Designing a minibinder for a four-helix bundle copper-binding protein

A methionine sits on the face of one helix, its greasy, flexible side chain flanked by a lysine, a glutamate and a histidine. It marks the middle of our site on the target, a four-helix bundle copper-binding protein from an unclassified Bdellovibrio. The binder is a 73-residue helical miniprotein.

The target sequence: MASNSVQDSETAKCIKACMNCTKACMEALHYLLQQGVSGKNVSVLQMCAEACQLSSKMMLAELEFHHQACELSFELSTACAAICASYDDPLMQRCAEACRHCSETCRGMAGMTVHMKGTAKDLRSTLPSTRL

The starting binder: ESLWERLDRFLDDLGASEEERRAVRREVRRLLRGYEDEDEDFKEMAAYMAVQAVLPGVSLARLLRAFARHFFR

Co-folded model of the target and the binder:
Amino acid sequence: MASNSVQDSETAKCIKACMNCTKACMEALHYLLQQGVSGKNVSVLQMCAEACQLSSKMMLAELEFHHQACELSFELSTACAAICASYDDPLMQRCAEACRHCSETCRGMAGMTVHMKGTAKDLRSTLPSTRL
Amino acid sequence: ESLWERLDRFLDDLGASEEERRAVRREVRRLLRGYEDEDEDFKEMAAYMAVQAVLPGVSLARLLRAFARHFFR
Repeated sequence: MASNSVQDSETAKCIKACMNCTKACMEALHYLLQQGVSGKNVSVLQMCAEACQLSSKMMLAELEFHHQACELSFELSTACAAICASYDDPLMQRCAEACRHCSETCRGMAGMTVHMKGTAKDLRSTLPSTRL
Repeated sequence: ESLWERLDRFLDDLGASEEERRAVRREVRRLLRGYEDEDEDFKEMAAYMAVQAVLPGVSLARLLRAFARHFFR
């Protein structure tokens, strides 16, 4: 059968949202660094930009792993939206909105067998490389 | 000012060779195939991604500073 046009449309929306979120997080990061802000919140902005960029790259290249990348982007953009919303600045508020939109589209693209809300513990608690 | 003019100035800041400039322009065109009608933020991120792919030796800090100069609001 022919490609499902709804799926293609949803992927295109997610690509656009991830690209926009990436740029918004880069702008927010640049703004906060100019203000001398450092710490964990700055690191989350950095990681969100990187994750959303990865998700957009995977979807643009039509790689099957984009569902897993979008799961990470969903979590990071959700956290970034909250961080950005805590600042009383129009640039940061626009970033919060871009992150919320990215979070919504990435949630829809996340893998079908995501067990984060199921019975399994998070992946860190099951990884053998460190004693969690 | 067009995407290509801003890209040229971005590449100037990064010291790109003429060969590297040609490769970046090819990669931007490749990434934008099927997305030519997208907004400027989308196209600007495609340009950023193209530069990362063609000039992998440029540090993230240098890349971000140059990108901010020519593409941030």

That methionine is the target's Met26, and its neighbors are Lys23, Glu27 and His30. The binder meets them with its third and fourth helices and its tail, then reaches along the site to the target's Met19, Lys16 and Ile15. Every structure and effect here is computed, with outcomes reflecting how a model rates the predicted interface rather than any measurement. Mutations are always in the binder, and each variant is compared with the parent sequence, meaning the best design up to that point.

1. Should Phe72His be adopted, the target is predicted to be held far more weakly. In the parent, Phe72 sits in the binder's tail and lies across the target's Lys23, Met26, Glu27 and His30. Histidine keeps a flat ring but is smaller and more polar, so it probably covers this patch less well. The variant cannot be placed reliably on the target, and we keep Phe72.

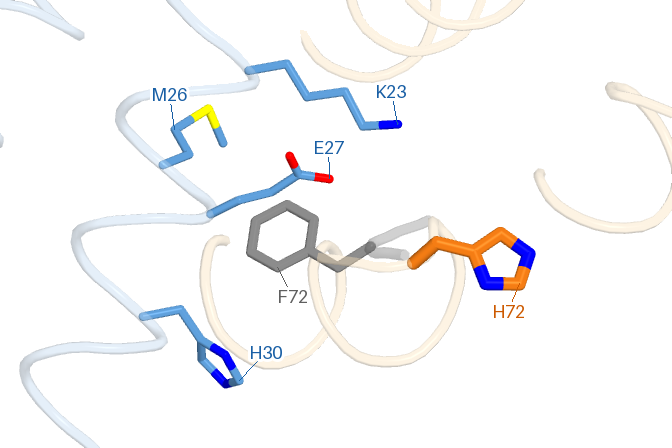
Phe72His overlaid on the parent's pose, with the old side chain gray, the new one orange, and the target's Lys23, Met26, Glu27 and His30 blue. These views use one predicted model apiece and draw its polar contacts as dashes; only those that persist from model to model count as bonds in the text.

2. Looking at Phe71Tyr, the predicted binding verdict is strongly unfavorable. Phe71, at the end of the binder's fourth helix, makes a backbone hydrogen bond to the target's Lys23. Tyrosine could do the same, yet the model finds no convincing arrangement for the complex. The contacts don't explain this, though the added hydroxyl may disturb the binder's own packing. Phe71 stays.

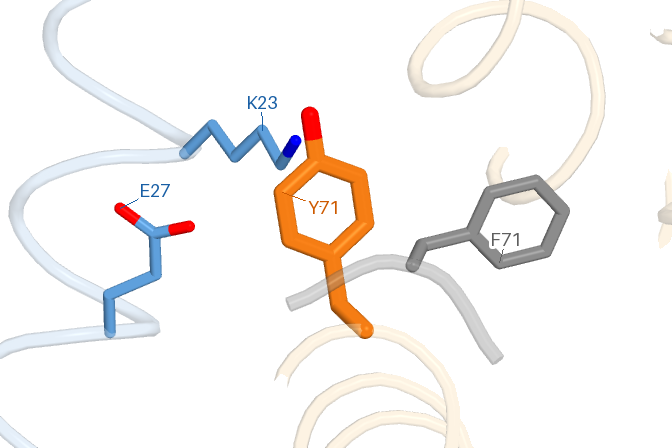
Phe71Tyr overlaid on the parent's pose, near the target's Lys23 and Glu27.

3. Let's talk about Glu44Asp. It is predicted to help binding. Glu44, on the binder's third helix, forms a salt bridge with the target's Lys23. Aspartate keeps that bridge and also nestles against the lysine, which suggests that the shorter acid suits the spacing. Elsewhere, the binder's Gln52 loses its hydrogen bond to the target's Gln53, and the binder's Leu64 slips off Met26. Even so, this variant becomes the parent sequence.

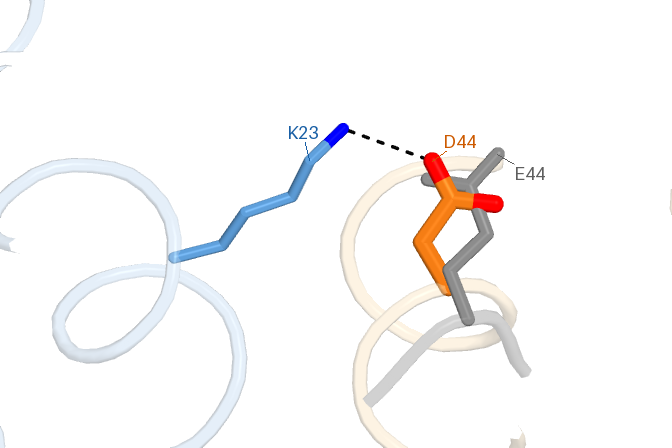
Glu44Asp beside the target's Lys23.

4. Should Leu60Glu be adopted, the model expects a tighter hold on the target. Neither side chain at this spot on the binder's fourth helix makes a lasting contact with the target, so the effect looks indirect. Glutamate may favor a slightly different seating of the helix: the Gln52 and Leu64 contacts just lost both return, while the binder's Ala68 leaves the target's His30. We carry Glu60 forward.

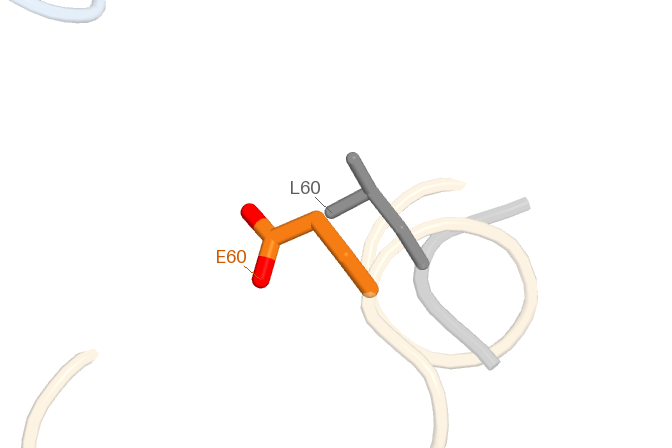
Leu60Glu, with no target residue near enough to be drawn.

5. Looking at Phe67Gln, the computed verdict is heavily against it. Phe67, on the binder's fourth helix, rests on the target's Met26, and aromatic rings make good partners for methionine's polarizable sulfur. Glutamine offers a polar amide in place of that broad surface, which plausibly explains why no dependable binding mode emerges. The parent is unchanged.

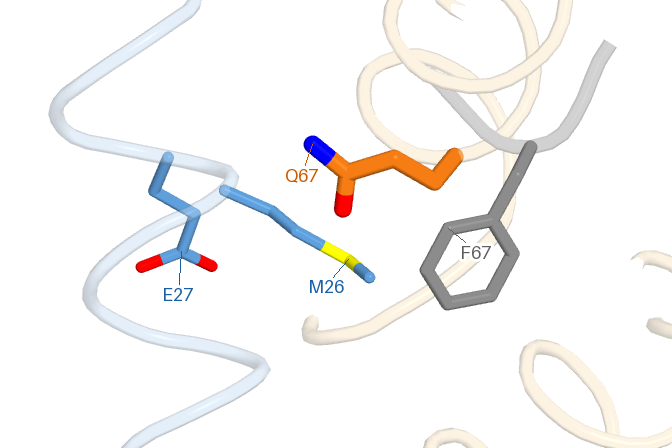
Phe67Gln near the target's Met26 and Glu27.

6. Let's talk about Arg73Asn. It makes essentially no difference to predicted binding. The binder's last residue forms a salt bridge with the target's Glu27 in the starting design, but in the current parent it only grazes that residue, as does asparagine. The neighboring Phe72 picks up a contact with Lys23, to no evident benefit. With little to gain or lose at this tip, Arg73 remains.

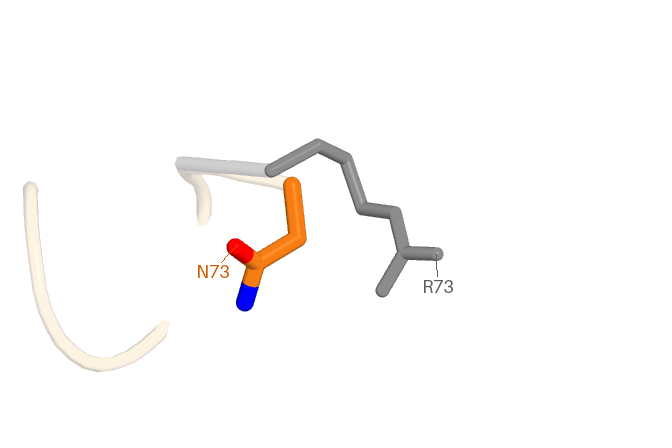
Arg73Asn, with no target residue close enough to appear.

7. Should Phe72Met be adopted, expect a much weaker modelled grip. Methionine reaches the target's Met26, Glu27 and His30, just as the parent's phenylalanine does. Elsewhere, the binder's Tyr35 gains the target's Leu60 and Ala68 regains His30, while the binder's Phe42 loses a backbone hydrogen bond to the target's Asn20. Those shifts hardly account for so large a drop. Taken with the histidine result, it suggests that this patch wants a ring that is both rigid and nonpolar, so Phe72 is retained.

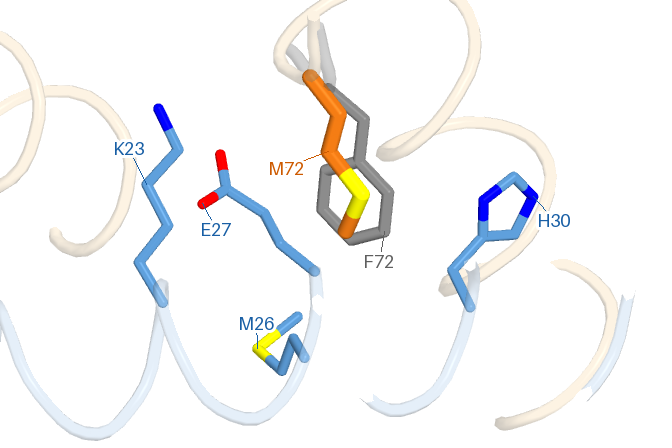
Phe72Met against the target's Lys23, Met26, Glu27 and His30.

8. Looking at Phe42Ser, the predicted effect on binding is unfavorable. Phe42, early in the binder's third helix, covers the target's Ile15, Lys16 and Met19 and makes that backbone hydrogen bond to Asn20. Serine trades all this for a hydrogen bond to the backbone of Lys16, while the binder's Met45 gains a contact with Gln53. That seems poor compensation for uncovering a hydrophobic patch, and we keep Phe42.

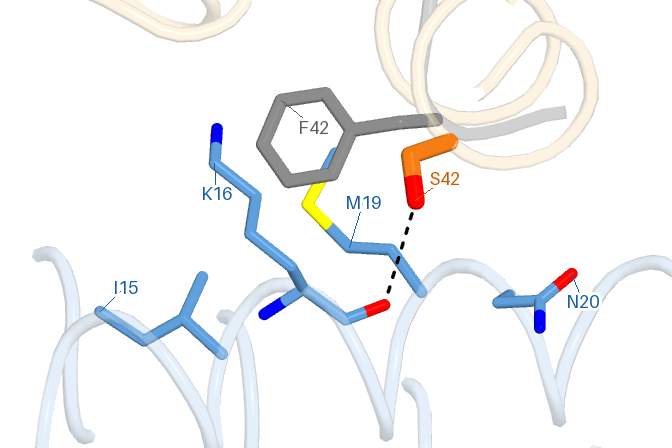
Phe42Ser with the target's Ile15, Lys16, Met19 and Asn20.

9. Let's talk about Asp39Ser. It leaves computed binding about where it was. Asp39, in the loop before the binder's third helix, only brushes the target's Asn20 in this parent. Serine makes a hydrogen bond to it, and Phe72 again picks up Lys23. A hydrogen bond at the rim of an interface competes with water, which may be why it buys so little. Asp39 stays.

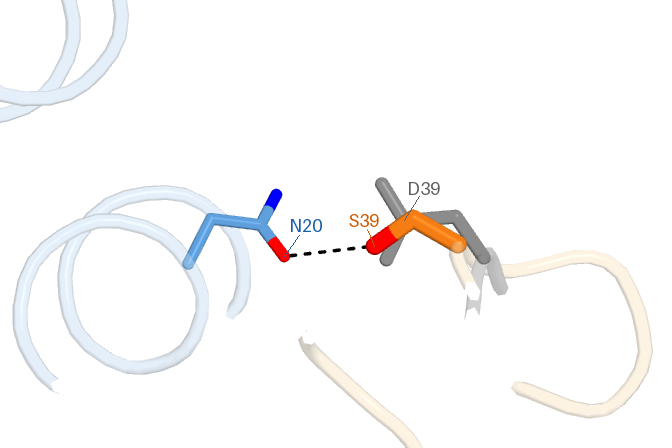
Asp39Ser next to the target's Asn20.

10. Should Phe67Tyr be adopted, the predicted hold on the target becomes far weaker. The new ring still lies on the target's Met26, and the binder's Ala68 even regains His30, so the contacts offer no clear cause. The only chemical difference is a hydroxyl, which may be crowded or buried without a partner. The parent keeps its phenylalanine.

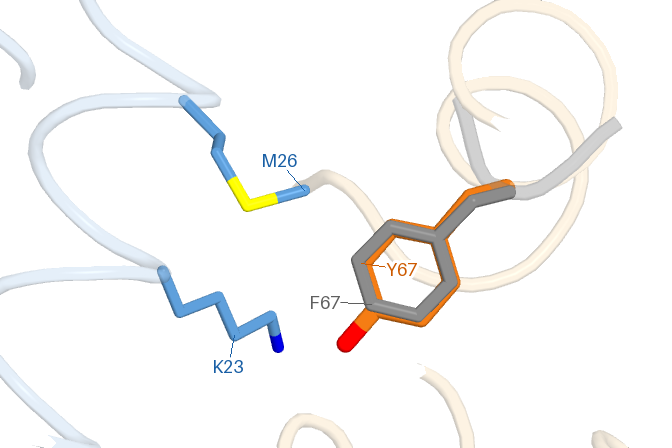
Phe67Tyr with the target's Lys23 and Met26.

11. Looking at Val24Ala, Met45Ala and Gln52Ser together, the predicted verdict is favorable. Position 24, on the binder's second helix, has no persistent target contact either way. On the third helix, Met45 spans the target's Met19, Thr22, Lys23 and Met26, whereas alanine touches just Met19 and Thr22. Ser52 gives up the glutamine's hydrogen bonds to the target's Gln53 and Lys57, and Phe71 loses its bond to Lys23. In return, the binder's Tyr48 and Met49 settle against Gln53, and Tyr35 meets the target's Leu60. Smaller side chains may let the helix sit more snugly, but no single mutation can be credited. All three enter the parent sequence.

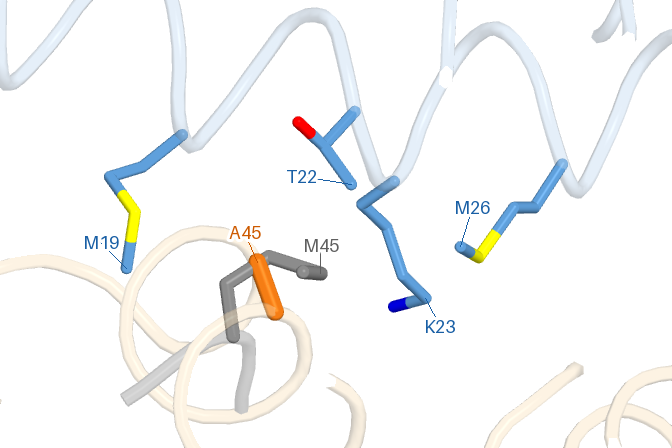
Met45Ala facing the target's Met19, Thr22, Lys23 and Met26.

12. Let's talk about Asp39Asn, Tyr48Leu and Leu64Phe as a set. They badly hurt predicted binding, leaving no trustworthy model of the complex. In the parent, Asp39 is at the fringe of the target's Asn20, Tyr48 lies against Met26 and Gln53, and Leu64 against Met26 and Leu29. Removing a ring on one side of Met26 while adding one on another could spoil the fit. Since position 39 tolerates serine, the other two mutations are likelier suspects, though neither is tested alone. None is kept.

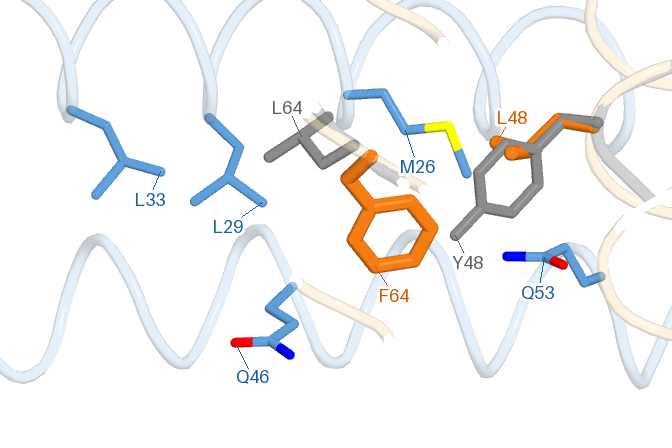
Leu64Phe and Tyr48Leu overlaid on the parent's pose, with the target's Met26, Leu29, Leu33, Gln46 and Gln53.

13. Should Glu60Met, Ala68Met and Phe72Met be adopted, the target is expected to be held more weakly. In this parent, the binder's Glu60 hydrogen bonds to the target's Gln46, despite sitting near the like-charged Glu50. Methionine loses the bond and leans on Glu50 instead. Met68 extends alanine's contact with His30 to Met26 and Glu27, while Met72 keeps only His30, and the binder's Arg73 ends up near the positive Lys23. Met68 seems to take over ground that the Phe72 ring held. The loss agrees with the earlier Phe72Met result, but the other mutations may contribute, and the parent stands.

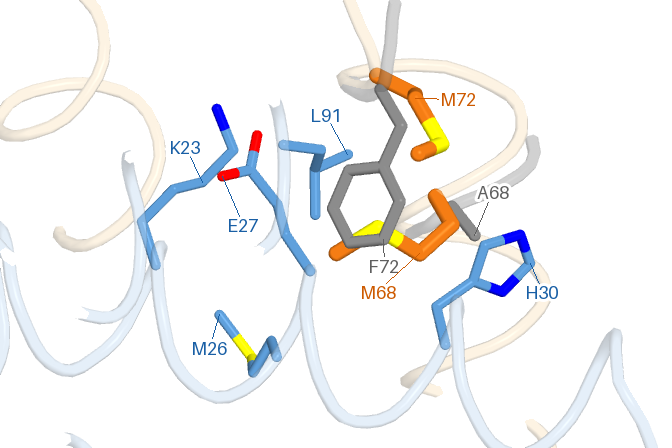
Phe72Met and Ala68Met with the target's Lys23, Met26, Glu27, His30 and Leu91.

14. Looking at Phe67Asn, the modelled verdict is sharply unfavorable. The binder's Phe67 now touches the target's Lys23 as well as Met26. A short, polar asparagine is unlikely to cover either, and it is also a poor helix former. As with glutamine, the binder finds no reliable placement, so the mutation is dropped.

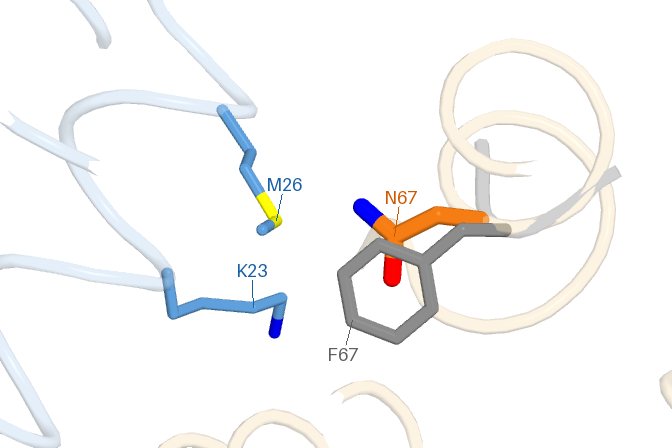
Phe67Asn overlaid on the parent's pose, beside the target's Lys23 and Met26.

15. Let's talk about Phe67Val. It does severe damage to predicted binding, and the docked arrangement is again uncertain. Valine is nonpolar, but probably too short to reach the target's Lys23 and Met26 as the ring does. With glutamine, asparagine and tyrosine also faring badly, the position appears to need phenylalanine's size and shape along with its lack of polar groups. Phe67 remains.

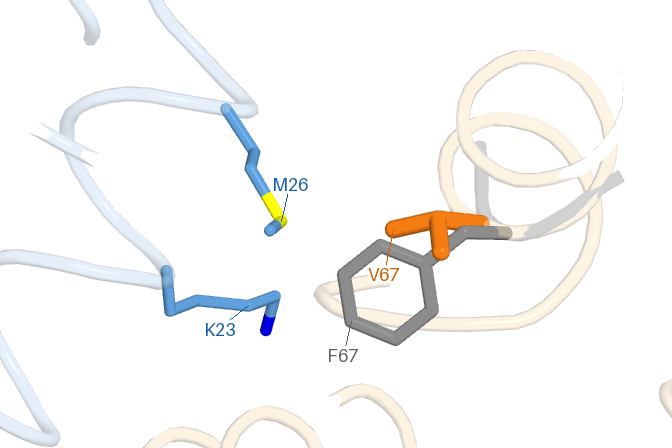
Phe67Val overlaid on the parent's pose, near the target's Lys23 and Met26.

16. Should Tyr35Asp, Phe42Gly and Leu64Arg be adopted, the computed hold on the target is much weaker. The binder's loop residue Tyr35 covers the target's Ile15, Lys16 and Leu60, and aspartate swaps this for a salt bridge to Lys16. Gly42 keeps the backbone bond to Asn20 but abandons Ile15, Lys16 and Met19. Arg64 still touches Met26 but loses Leu29. The binder's Arg33 newly meets the target's Val6, while Ala45 leaves Thr22 and Glu60 moves away from Glu50. The combined loss of hydrophobic cover is the likely cause, although the blame can't be divided. We keep the parent.

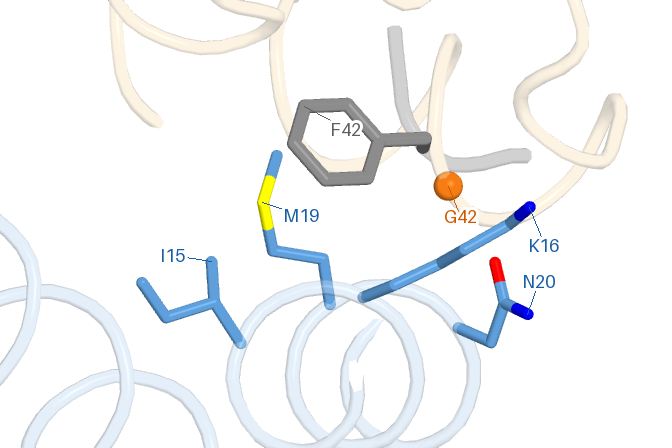
Phe42Gly with the target's Ile15, Lys16, Met19 and Asn20.

The best design overall is variant 11, which carries Val24Ala, Glu44Asp, Met45Ala, Gln52Ser and Leu60Glu. Its interface is modelled with confidence, and it is predicted to bind far better than the starting design.

The final binder: ESLWERLDRFLDDLGASEEERRAARREVRRLLRGYEDEDEDFKDAAAYMAVSAVLPGVSEARLLRAFARHFFR

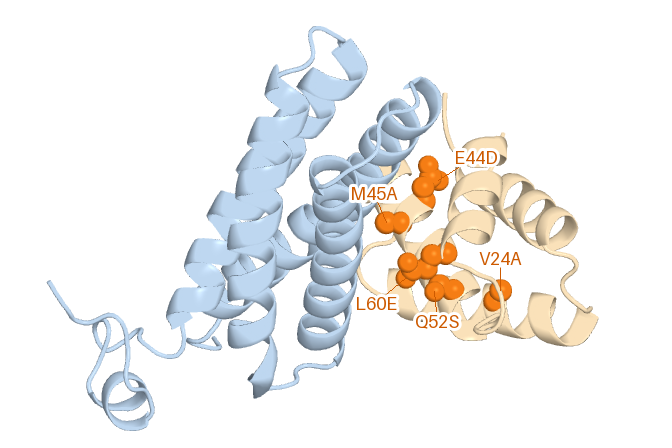
The final complex, with the target pale blue, the binder pale orange, and side chains that differ from the start shown as orange spheres.

So what does this target want? The predictions favor nonpolar and aromatic cover around its Met26. Phenylalanines at binder positions 67 and 72 are the clearest requirements, with Tyr48 and Leu64 completing the cluster. Phe71 is also worth keeping, for reasons the contacts don't reveal. At the other end of the site, the predictions favor a large hydrophobic side chain at binder position 42 over the target's Ile15 and Met19, with Tyr35 alongside.

The target's Lys23 pairs with the binder's Asp41 and Asp44, and aspartate is preferred to glutamate at 44. Glutamate is preferred to leucine at binder position 60, and small residues at 24, 45 and 52 do well as a group. Peripheral positions 39 and 73 tolerate the small polar replacements tried singly, without gaining from them. The changes to avoid, by these predictions, are shrinking the key phenylalanines, replacing them with polar or flexible side chains, or adding even a hydroxyl at 67 or 71.